# Fitting an antibody to a KTSC domain-containing protein

A surface made of short strands and loops offers a binder an awkward mixture of exposed backbone, small nonpolar patches and flexible charged side chains. The binder has to cover the nonpolar parts without stranding polar groups that were content in water. Here that problem was posed by a KTSC domain-containing protein from a Verrucomicrobiota bacterium, and the binder was an antibody Fv.

Target sequence: MNMYAHPVKLAAVDAEMFESVGYVDGSRSLFIKFRNAPALCFEKVPRFRYQGLLAAPRKDAYYKTFIKDQFIAKAVEFPAAG

Starting design: VH: QVQLQESGPGLVKPSETLSLTCTVSGGSVSRRGRYWGWIRQPPGKGLEWIGSINSRGSTNYNPSLKSRVTISVDTSKNQFSLKMNSMTAADTAVYYCARVLYQDNGPLDFRKSAVLNYWGQGTLVTVSS VL: QSALTQPPSVSGAPGQRVAISCTGSSAQIGPKVAVHWYQQLPRTAPKLLIYGAKIRLSGVPDRFSGSQSGTSASLVITGLQPEDEADYFCQSYDTSLNAVVFGTGTKVTVL

In silico complex, binder last:
């Protein structure tokens, strides 16, 4: 039985640079899937930053101010559907 | 996961035209914002950009090769192709296809970027009589 | 088209630090253009190692780090391991030519 094909739930967002975002509470990981760049995983991100990003009227500006340089990031890939 | 595979003849005679095809699986060549590129590497040497194309036919060519190169896309077959005219021994190389993500303003530092995040395995093309 | 300049080779013993420079014109490596790094293991295709000057791909060890300043970029490998023996290429976008440009490549040898 395969229980974990896609461990991160991504919510589509209405933003110029983002396609979707997701958050994993256990690891405090914020995932951002960009429209035209490699996806990034930001580490040790407090949940209120994820909630703030979702609530922001200008999500690109929120990202630039509160996410971009505040947390360690790595480029990640999501598995393609089978 | 996106996978790319080059196909085409491994031997080309001097002055003739190279024709290679890259087949994409696990993704679509029609996806907006995606470019599909060709790169070559002569044996024992470095990487040289050839060019790229998107599904709308917009191309980006290495200026030093532009006069001999045509890149095309076939969305119905999920493929893109390279033709290079007037081949010589200096064109002997491993040819790679790749997916290119192009940005005017990157998410980290707002810099212009073209990143090749998926590569095919490469195919050796030898130009010989 | 001018390639980005890299040293042809660097070497170090296991555990040591090596650094690979990548230099170009302001149209190739400047405040408006990001540099990426690729690792090419013997007889394999290059693979993306560092995105946007400093971001490691998932699975890339912390001993790899990148930076970019002025018209230069640098890839540093600390704690050098035998499996790091490979060719390394920097890559940018030449804004004067509107074309991708690669570095000349650096062979890393582990002694």
């Amino acid at each position: 039985m395969n229980m974990y094909a896609h461990p991160v739930k991504l919510a589509a967002v209405d933003a110029e640079m983002f396609e979707s975002v997701g958050y994993v509470d256990g690891s405090r990981s914020l995932f951002i899937k960009f429209r035209n760049a490699p996806a990034l995983c930001f580490e040790k991100v407090p949940r209120f930053r994820y909630q703030g990003l979702l609530a922001a009227p200008r999500k690109d500006a929120y990202y630039k101010t509160f996410i971009k340089d505040q947390f360690i990031a790595k480029a990640v890939e999501f598995p393609a559907a089978g | 996961q996106v996978q790319l595979q080059e196909s085409g003849p491994g031997l080309v005679k001097p002055s003739e035209t190279l024709s290679l095809t890259c087949t994409v699986s696990g993704g679509s060549v029609s996806r907006r914002g995606r470019y599909w590129g060709w790169i070559r590497q002569p044996p024992g040497k470095g990487l040289e950009w050839i060019g790229s194309i998107n599904s709308r036919g917009s191309t980006n060519y290495n200026p030093s090769l532009k006069s001999r190169v045509t890149i095309s896309v076939d969305t119905s077959k999920n493929q893109f192709s390279l033709k290079m005219n007037s081949m010589t021994a200096a064109d002997t190389a491993v040819y790679y296809c790749a997916r290119v993500l192009y940005q005017d303003n990157g998410p980290l530092d707002f810099r212009k970027s073209a990143v090749l995040n998926y590569w095919g395995q490469g195919t050796l093309v030898t130009v010989s009589s | 088209q001018s390639a980005l300049t890299q040293p042809p080779s660097v070497s170090g013993a296991p555990g040591q630090r090596v650094a690979i420079s990548c230099t170009g014109s302001s149209a190739q490596i400047g405040p408006k253009v990001a540099v990426h790094w690729y690792q090419q293991l013997p007889r394999t295709a290059p693979k993306l190692l560092i995105y946007g000057a400093k971001i490691r791909l998932s699975g890339v060890p912390d001993r790899f780090s990148g930076s970019q300043s002025g018209t230069s970029a640098s890839l540093v490998i600390t704690g050098l391991q035998p499996e790091d023996e490979a060719d390394y290429f920097c890559q940018s976008y030449d804004t004067s030519l509107n074309a991708v440009v690669f570095g000349t490549g650096t062979k890393v040898t582990v002694l």

All structures and changes in binding were predicted by computation, and none was confirmed by measurement. Binder residues are marked heavy or light and numbered sequentially along each chain. A script chose the edits, making each variant from the best design so far.

## The heavy loops and the light-chain edge

The first variant put tyrosine in place of heavy Leu108 and aspartate in place of heavy Tyr118, both in CDR-H3. It ranked far lower than the starting design. Leu108 had only grazed target Leu40, while Tyr118 had rested against target Glu77 and hydrogen-bonded to it. No reliable bound arrangement emerged for the variant, so repulsion between the aspartate and that glutamate was only one possible cause.

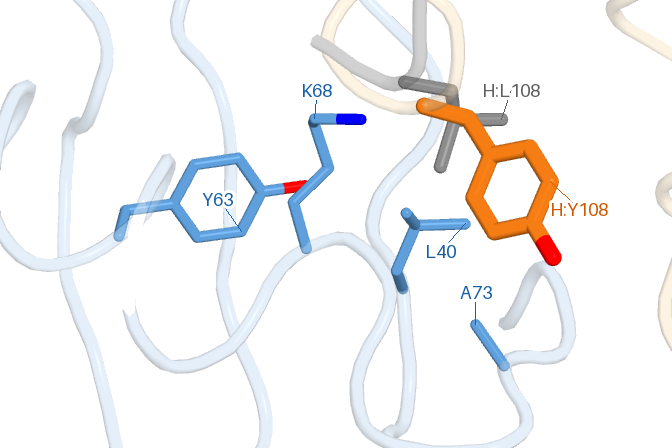
Tyrosine in place of heavy Leu108 near target Leu40, Tyr63, Lys68 and Ala73, with the old side chain gray, the new one orange and target residues blue. Dashes in these pictures mark polar contacts in a single prediction; only those that persist from model to model count as bonds in the text.

With threonine in place of heavy Arg31 in CDR-H1 and aspartate in place of light Ser58 in CDR-L2, the design ranked about level. The arginine's salt bridge to target Glu19 disappeared. The aspartate formed one with target Lys74, touched target Val76 and kept the backbone hydrogen bond to target Ala75. Gain and loss may have cancelled, and neither edit was kept.

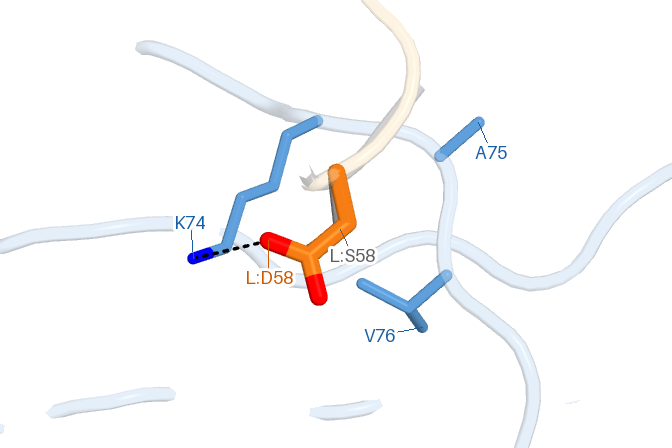
Aspartate in place of light Ser58, with target Lys74, Ala75 and Val76.

Phenylalanine in place of heavy Tyr118 left the ranking essentially unchanged. The ring still lay against target Glu77 but could no longer hydrogen-bond to it, which suggested that the hydroxyl added little. The starting design stayed.

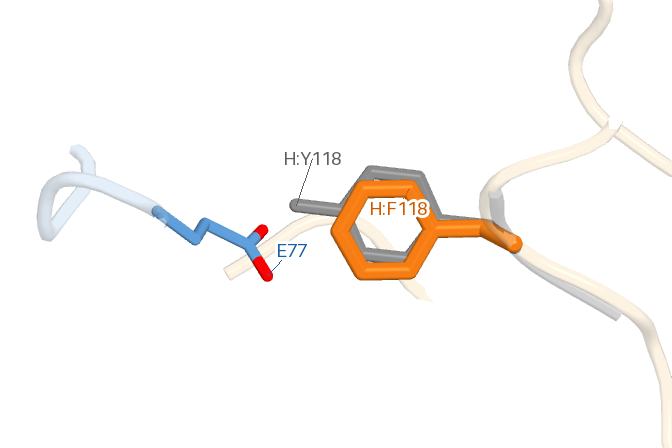
Phenylalanine in place of heavy Tyr118, beside target Glu77.

Alanine in place of light Tyr51 in the framework, with isoleucine in place of light Arg56 in CDR-L2, came out behind in the prediction. The tyrosine had covered target Pro38 and Leu40, which alanine could not reach. Isoleucine preserved the backbone bond to target Ala75 and added contact with target Lys74, and CDR-H3 gained some packing. Losing the ring plausibly outweighed those gains, though the edits were not separated.

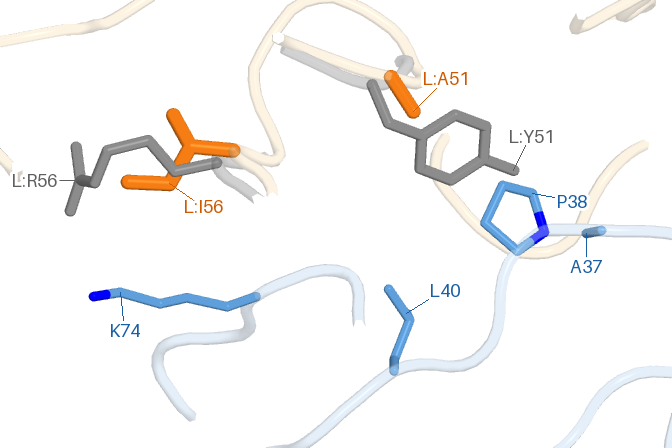
Isoleucine in place of light Arg56 and alanine in place of light Tyr51, with target Ala37, Pro38, Leu40 and Lys74.

## CDR-L2 and the surrounding rim

Tyrosine in place of light Ser58 ranked higher. Serine had offered only its backbone bond to target Ala75. Tyrosine retained it, lay across target Met1, Asn2 and Met3, and hydrogen-bonded to the backbone of that first methionine. The larger side chain apparently recruited surface beyond serine's reach, and this variant became the best design so far.

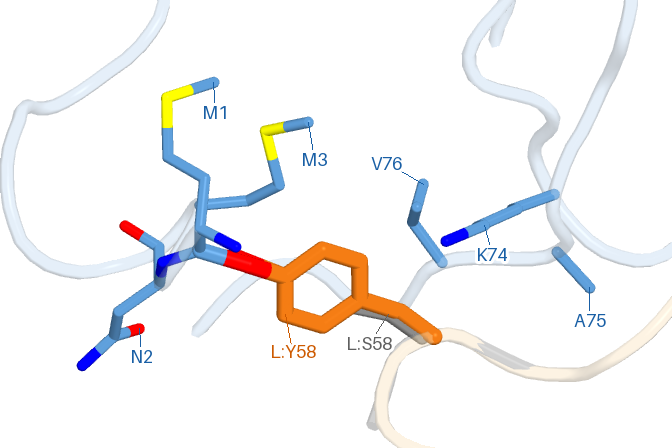
Tyrosine in place of light Ser58, with target Met1 to Met3 and Lys74 to Val76.

Next came proline in place of heavy Gly33 in CDR-H1 and arginine in place of light Tyr58, a pair that ranked lower. Arginine kept the backbone bond and met target Val76, but gave up the target's N-terminus. Proline pressed closer to target Asn36 than glycine had, while neighbouring heavy Arg34 lost its hydrogen bond to that residue. Either disturbance could have been responsible.

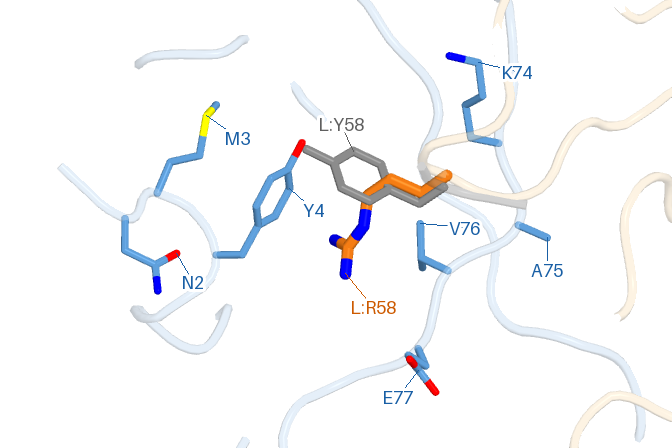
Arginine in place of light Tyr58, with target Asn2 to Tyr4 and Lys74 to Glu77.

A CDR-H3 variant with tryptophan in place of heavy Tyr102 and leucine in place of heavy Tyr118 fell behind in the prediction. Tryptophan, like the tyrosine before it, merely brushed target Asn36. Leucine lost the contact with target Glu77 that phenylalanine had earlier preserved. This hinted that a flat ring suited heavy position 118, although the tryptophan may have carried its own cost.

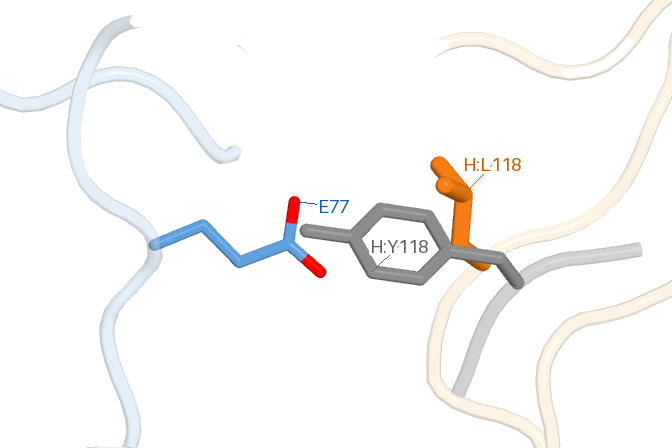
Leucine in place of heavy Tyr118, near target Glu77.

Arginine in place of heavy Ser58 in CDR-H2, together with threonine in place of light Tyr58, came out ahead in the prediction. Neither serine nor arginine made a lasting contact with the target. Threonine surrendered the N-terminal contacts but supplemented the existing backbone bond with a side-chain hydrogen bond to the backbone of target Ala75. A short hydroxyl-bearing residue can suit a strand edge, but the credit could not be divided. Both edits were carried forward.

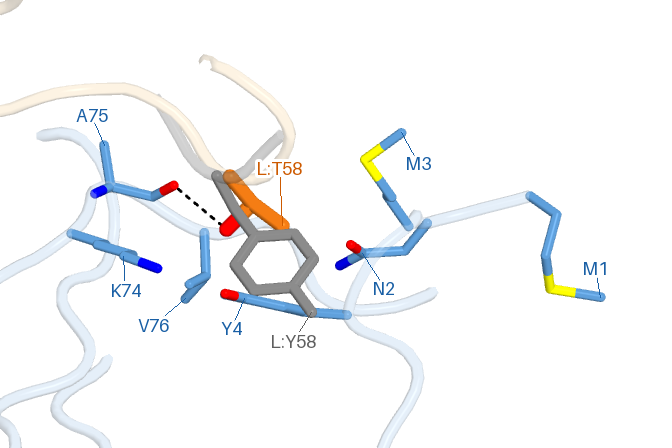
Threonine in place of light Tyr58, with target Met1 to Tyr4 and Lys74 to Val76.

## Around the target's Arg35 to Pro38 loop

Isoleucine in place of heavy Leu101 in CDR-H3 ranked lower than the best design so far. Both isomers sat against target Asn36, Ala37 and Pro38, so the contacts did not explain the result. Branching nearer the backbone may have fitted less comfortably.

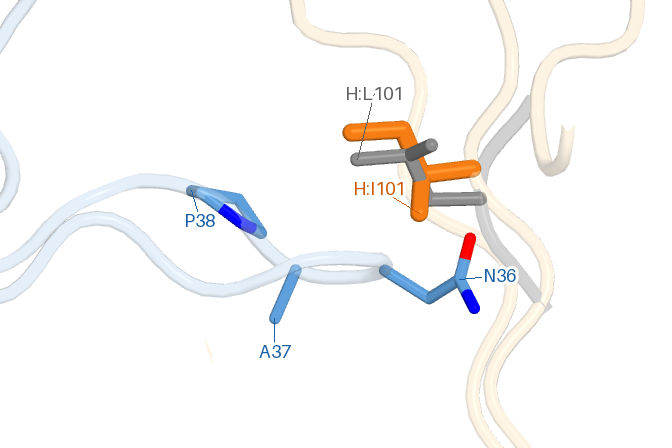
Isoleucine in place of heavy Leu101, with target Asn36, Ala37 and Pro38.

With alanine in place of heavy Gly33, the design came out behind in the prediction. Glycine had skimmed target Asn36, and alanine only skimmed it and target Arg35, while heavy Leu101 lost its packing against the asparagine. Glycine's small size or backbone freedom may have helped the loops settle together.

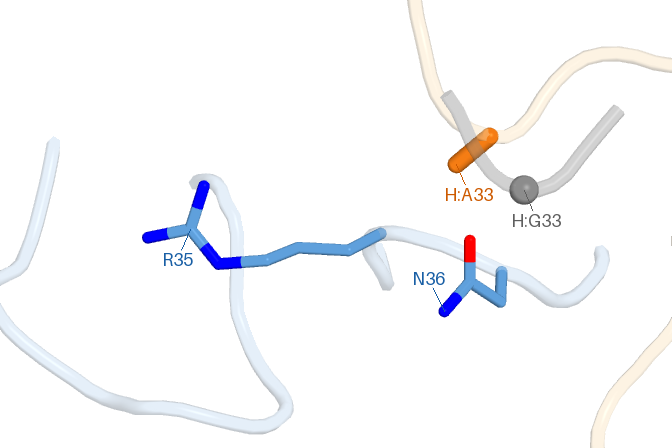
Alanine in place of heavy Gly33, near target Arg35 and Asn36.

Tyrosine in place of heavy Arg34, also in CDR-H1, ranked lower. Arginine had hydrogen-bonded to target Asn36 and the backbone of target Arg35, whereas tyrosine hardly reached either. A long, flexible hydrogen-bond donor seemed a better match for this polar loop than a rigid ring.

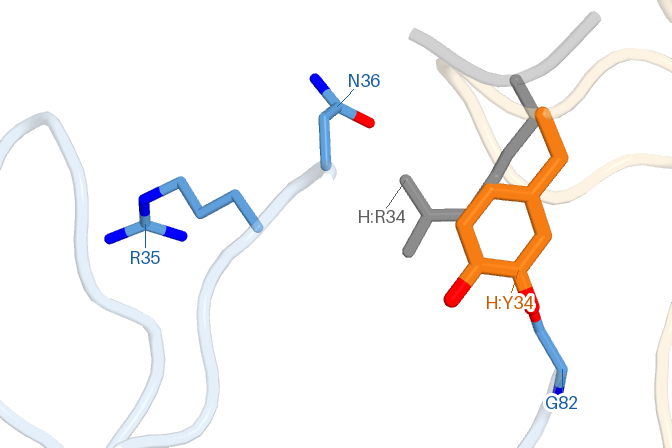
Tyrosine in place of heavy Arg34, with target Arg35, Asn36 and Gly82.

Combining glycine in place of heavy Arg34 with methionine in place of light Tyr51 put the variant far behind in the prediction. The complex could not be modelled with confidence, leaving the new contacts unknown. Removing both the arginine that bonded to the target loop and the ring over target Pro38 and Leu40 probably took away too much support.

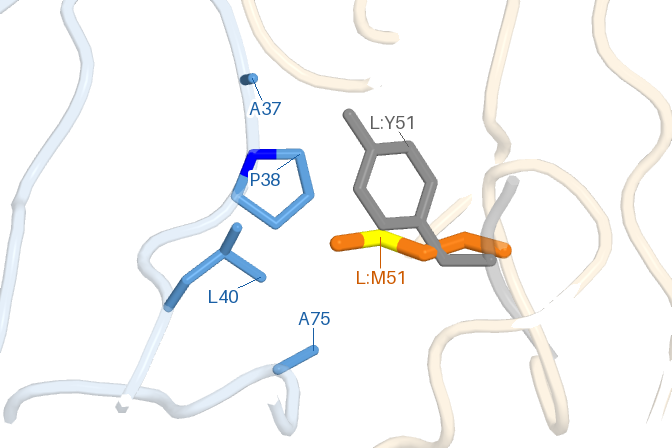
Methionine in place of light Tyr51, with target Ala37, Pro38, Leu40 and Ala75.

## CDR-H3 and the strand edge

Serine in place of heavy Tyr102 and tyrosine in place of light Thr58 ranked about the same as the best design so far. Heavy position 102 remained at the fringe of target Asn36, and heavy Gln103 gained contact with that residue. The light-chain tyrosine traded threonine's extra hydrogen bond for packing against target Met3, Tyr4 and Val76, perhaps an even exchange. Neither edit was kept.

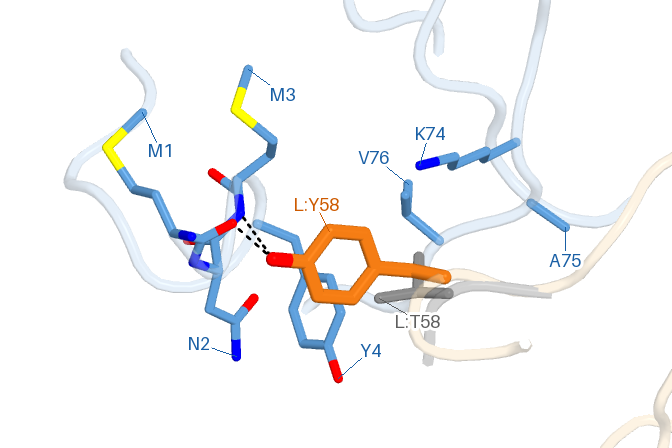
Tyrosine in place of light Thr58, with target Met1 to Tyr4 and Lys74 to Val76.

The variant with methionine in place of heavy Asn117 in CDR-H3 ranked lower. Asparagine had scarcely met target Pro38, and methionine settled against both it and target Glu77. However, heavy Tyr118 lost its packing on that glutamate, and heavy Arg34 lost its bond to the backbone of target Arg35. The new contacts appeared to displace more useful ones.

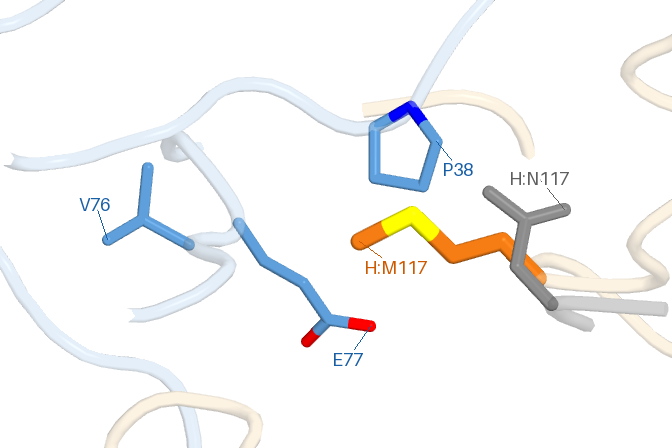
Methionine in place of heavy Asn117, with target Pro38, Val76 and Glu77.

Isoleucine in place of heavy Pro107, midway along CDR-H3, came out behind in the prediction. Proline had nestled among target Met17, Phe34, Ala37 and Tyr63. Isoleucine kept the backbone hydrogen bond to target Tyr63 but packed against only the methionine and phenylalanine. Heavy Gln103 also left target Ala37, and heavy Asp109 lost a salt bridge to target Lys68, suggesting that proline's rigid ring had organised the wider loop.

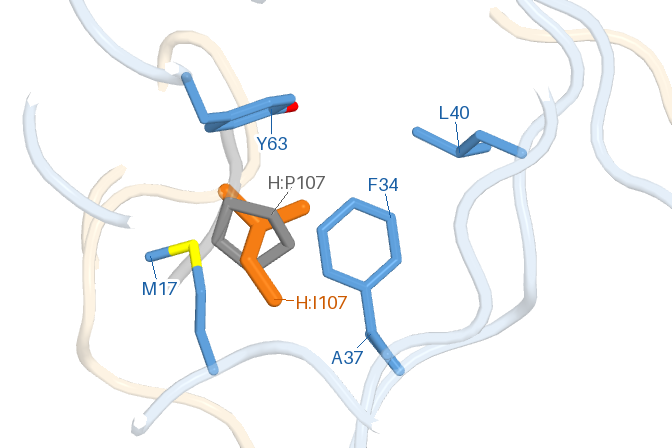
Isoleucine in place of heavy Pro107, with target Met17, Phe34, Ala37, Leu40 and Tyr63.

Valine in place of heavy Pro107 with glycine in place of heavy Leu108 ranked far lower. Proline's packing and leucine's slight touch on target Leu40 and Lys68 vanished, with nothing stable replacing them. Heavy Gln103 parted from target Ala37, as did light Tyr51 from target Leu40. Losing a proline and gaining an adjacent glycine may have made the loop too flexible.

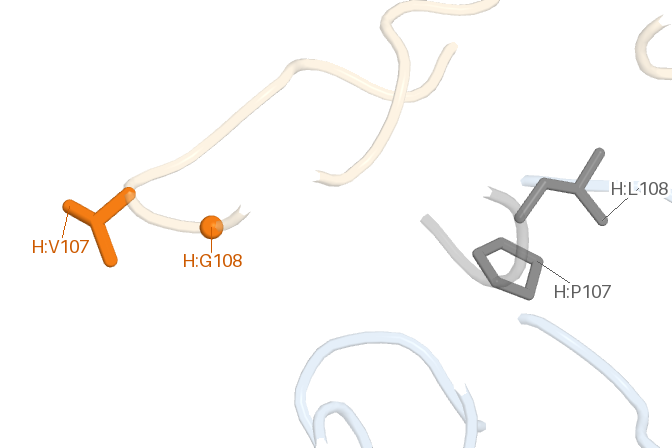
Valine in place of heavy Pro107 and glycine in place of heavy Leu108, with the old binder laid onto the new pose and no target residue near enough to draw.

Glutamate in place of heavy Gln103 in CDR-H3, paired with tyrosine in place of light Thr58, ranked higher. Glutamate touched target Ala37 as glutamine had, with no new salt bridge. Tyrosine lacked threonine's extra hydrogen bond but kept the backbone pairing and lay against target Tyr4 and Val76, while heavy Leu101 lost its packing on target Asn36. These contacts did not clearly explain the gain, particularly as the same light-chain edit had featured in a level result. Both edits entered the best design so far.

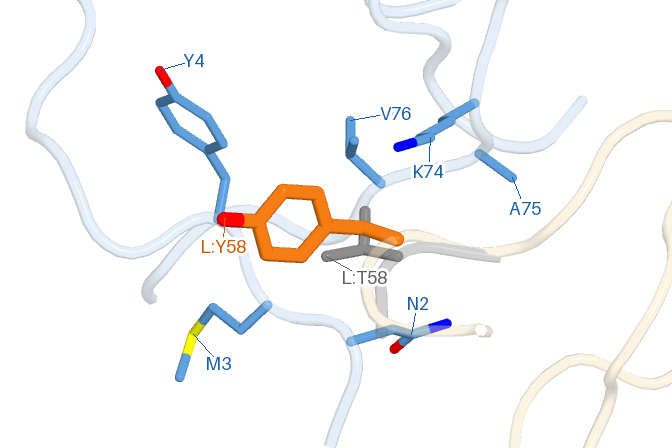
Tyrosine in place of light Thr58, with target Asn2 to Tyr4 and Lys74 to Val76.

On this background, isoleucine in place of heavy Pro107 came out behind in the prediction. It retained target Phe34 and the backbone hydrogen bond and picked up target Met17, and heavy Leu101 regained target Asn36. Yet it again lost proline's packing against target Ala37 and Tyr63, and heavy Glu103 slipped off that alanine. The repetition supported a preference for proline's shape over nonpolar bulk alone.

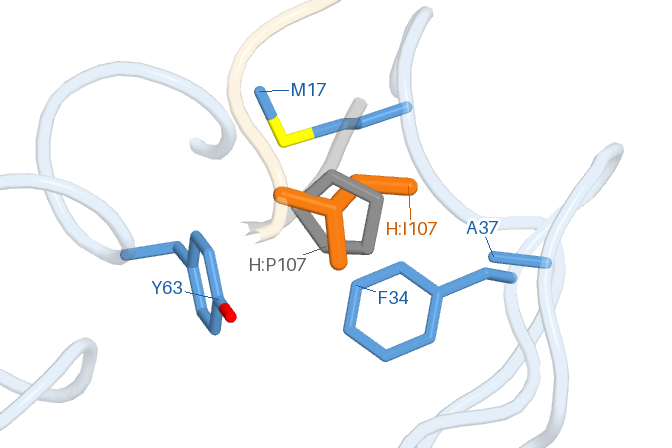
Isoleucine in place of heavy Pro107, with target Met17, Phe34, Ala37 and Tyr63.

## The whole interface

The overall best design carried arginine in place of heavy Ser58, glutamate in place of heavy Gln103 and tyrosine in place of light Ser58. It came out far ahead of the start in the prediction.

Final design: VH: QVQLQESGPGLVKPSETLSLTCTVSGGSVSRRGRYWGWIRQPPGKGLEWIGSINSRGRTNYNPSLKSRVTISVDTSKNQFSLKMNSMTAADTAVYYCARVLYEDNGPLDFRKSAVLNYWGQGTLVTVSS VL: QSALTQPPSVSGAPGQRVAISCTGSSAQIGPKVAVHWYQQLPRTAPKLLIYGAKIRLYGVPDRFSGSQSGTSASLVITGLQPEDEADYFCQSYDTSLNAVVFGTGTKVTVL

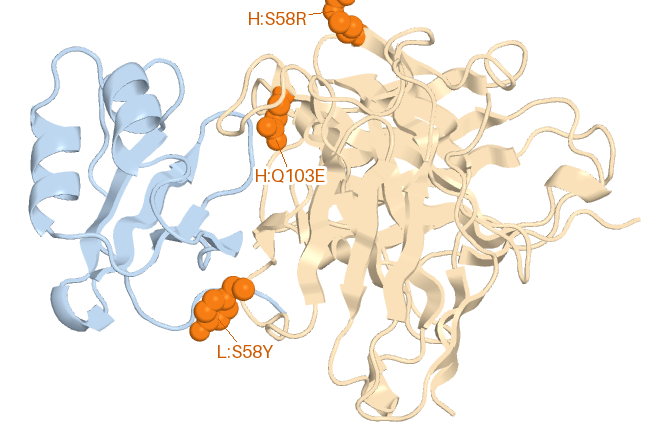
The whole final complex, with the target pale blue, the binder pale orange and the side chains that differ from the start as orange spheres.

The predictions favored a binder that enclosed the target's Arg35 to Pro38 loop and the nonpolar surface beside it. That meant proline at heavy 107, leucine at heavy 101, glycine at heavy 33 and a hydrogen-bonding arginine at heavy 34. Aromatic rings also seemed preferred at light 51, over target Pro38 and Leu40, and at heavy 118, against target Glu77, though that evidence came largely from paired edits.

Along the target's strand, the favored designs paired the CDR-L2 backbone with target Ala75 and placed tyrosine or threonine at light 58. Only tyrosine showed a predicted benefit in isolation, relative to serine; heavy Arg58 and Glu103 each arrived with another edit. The predictions argued against replacing heavy Pro107, enlarging heavy Gly33, stripping away those aromatic rings, or adding contacts that dislodged their neighbours.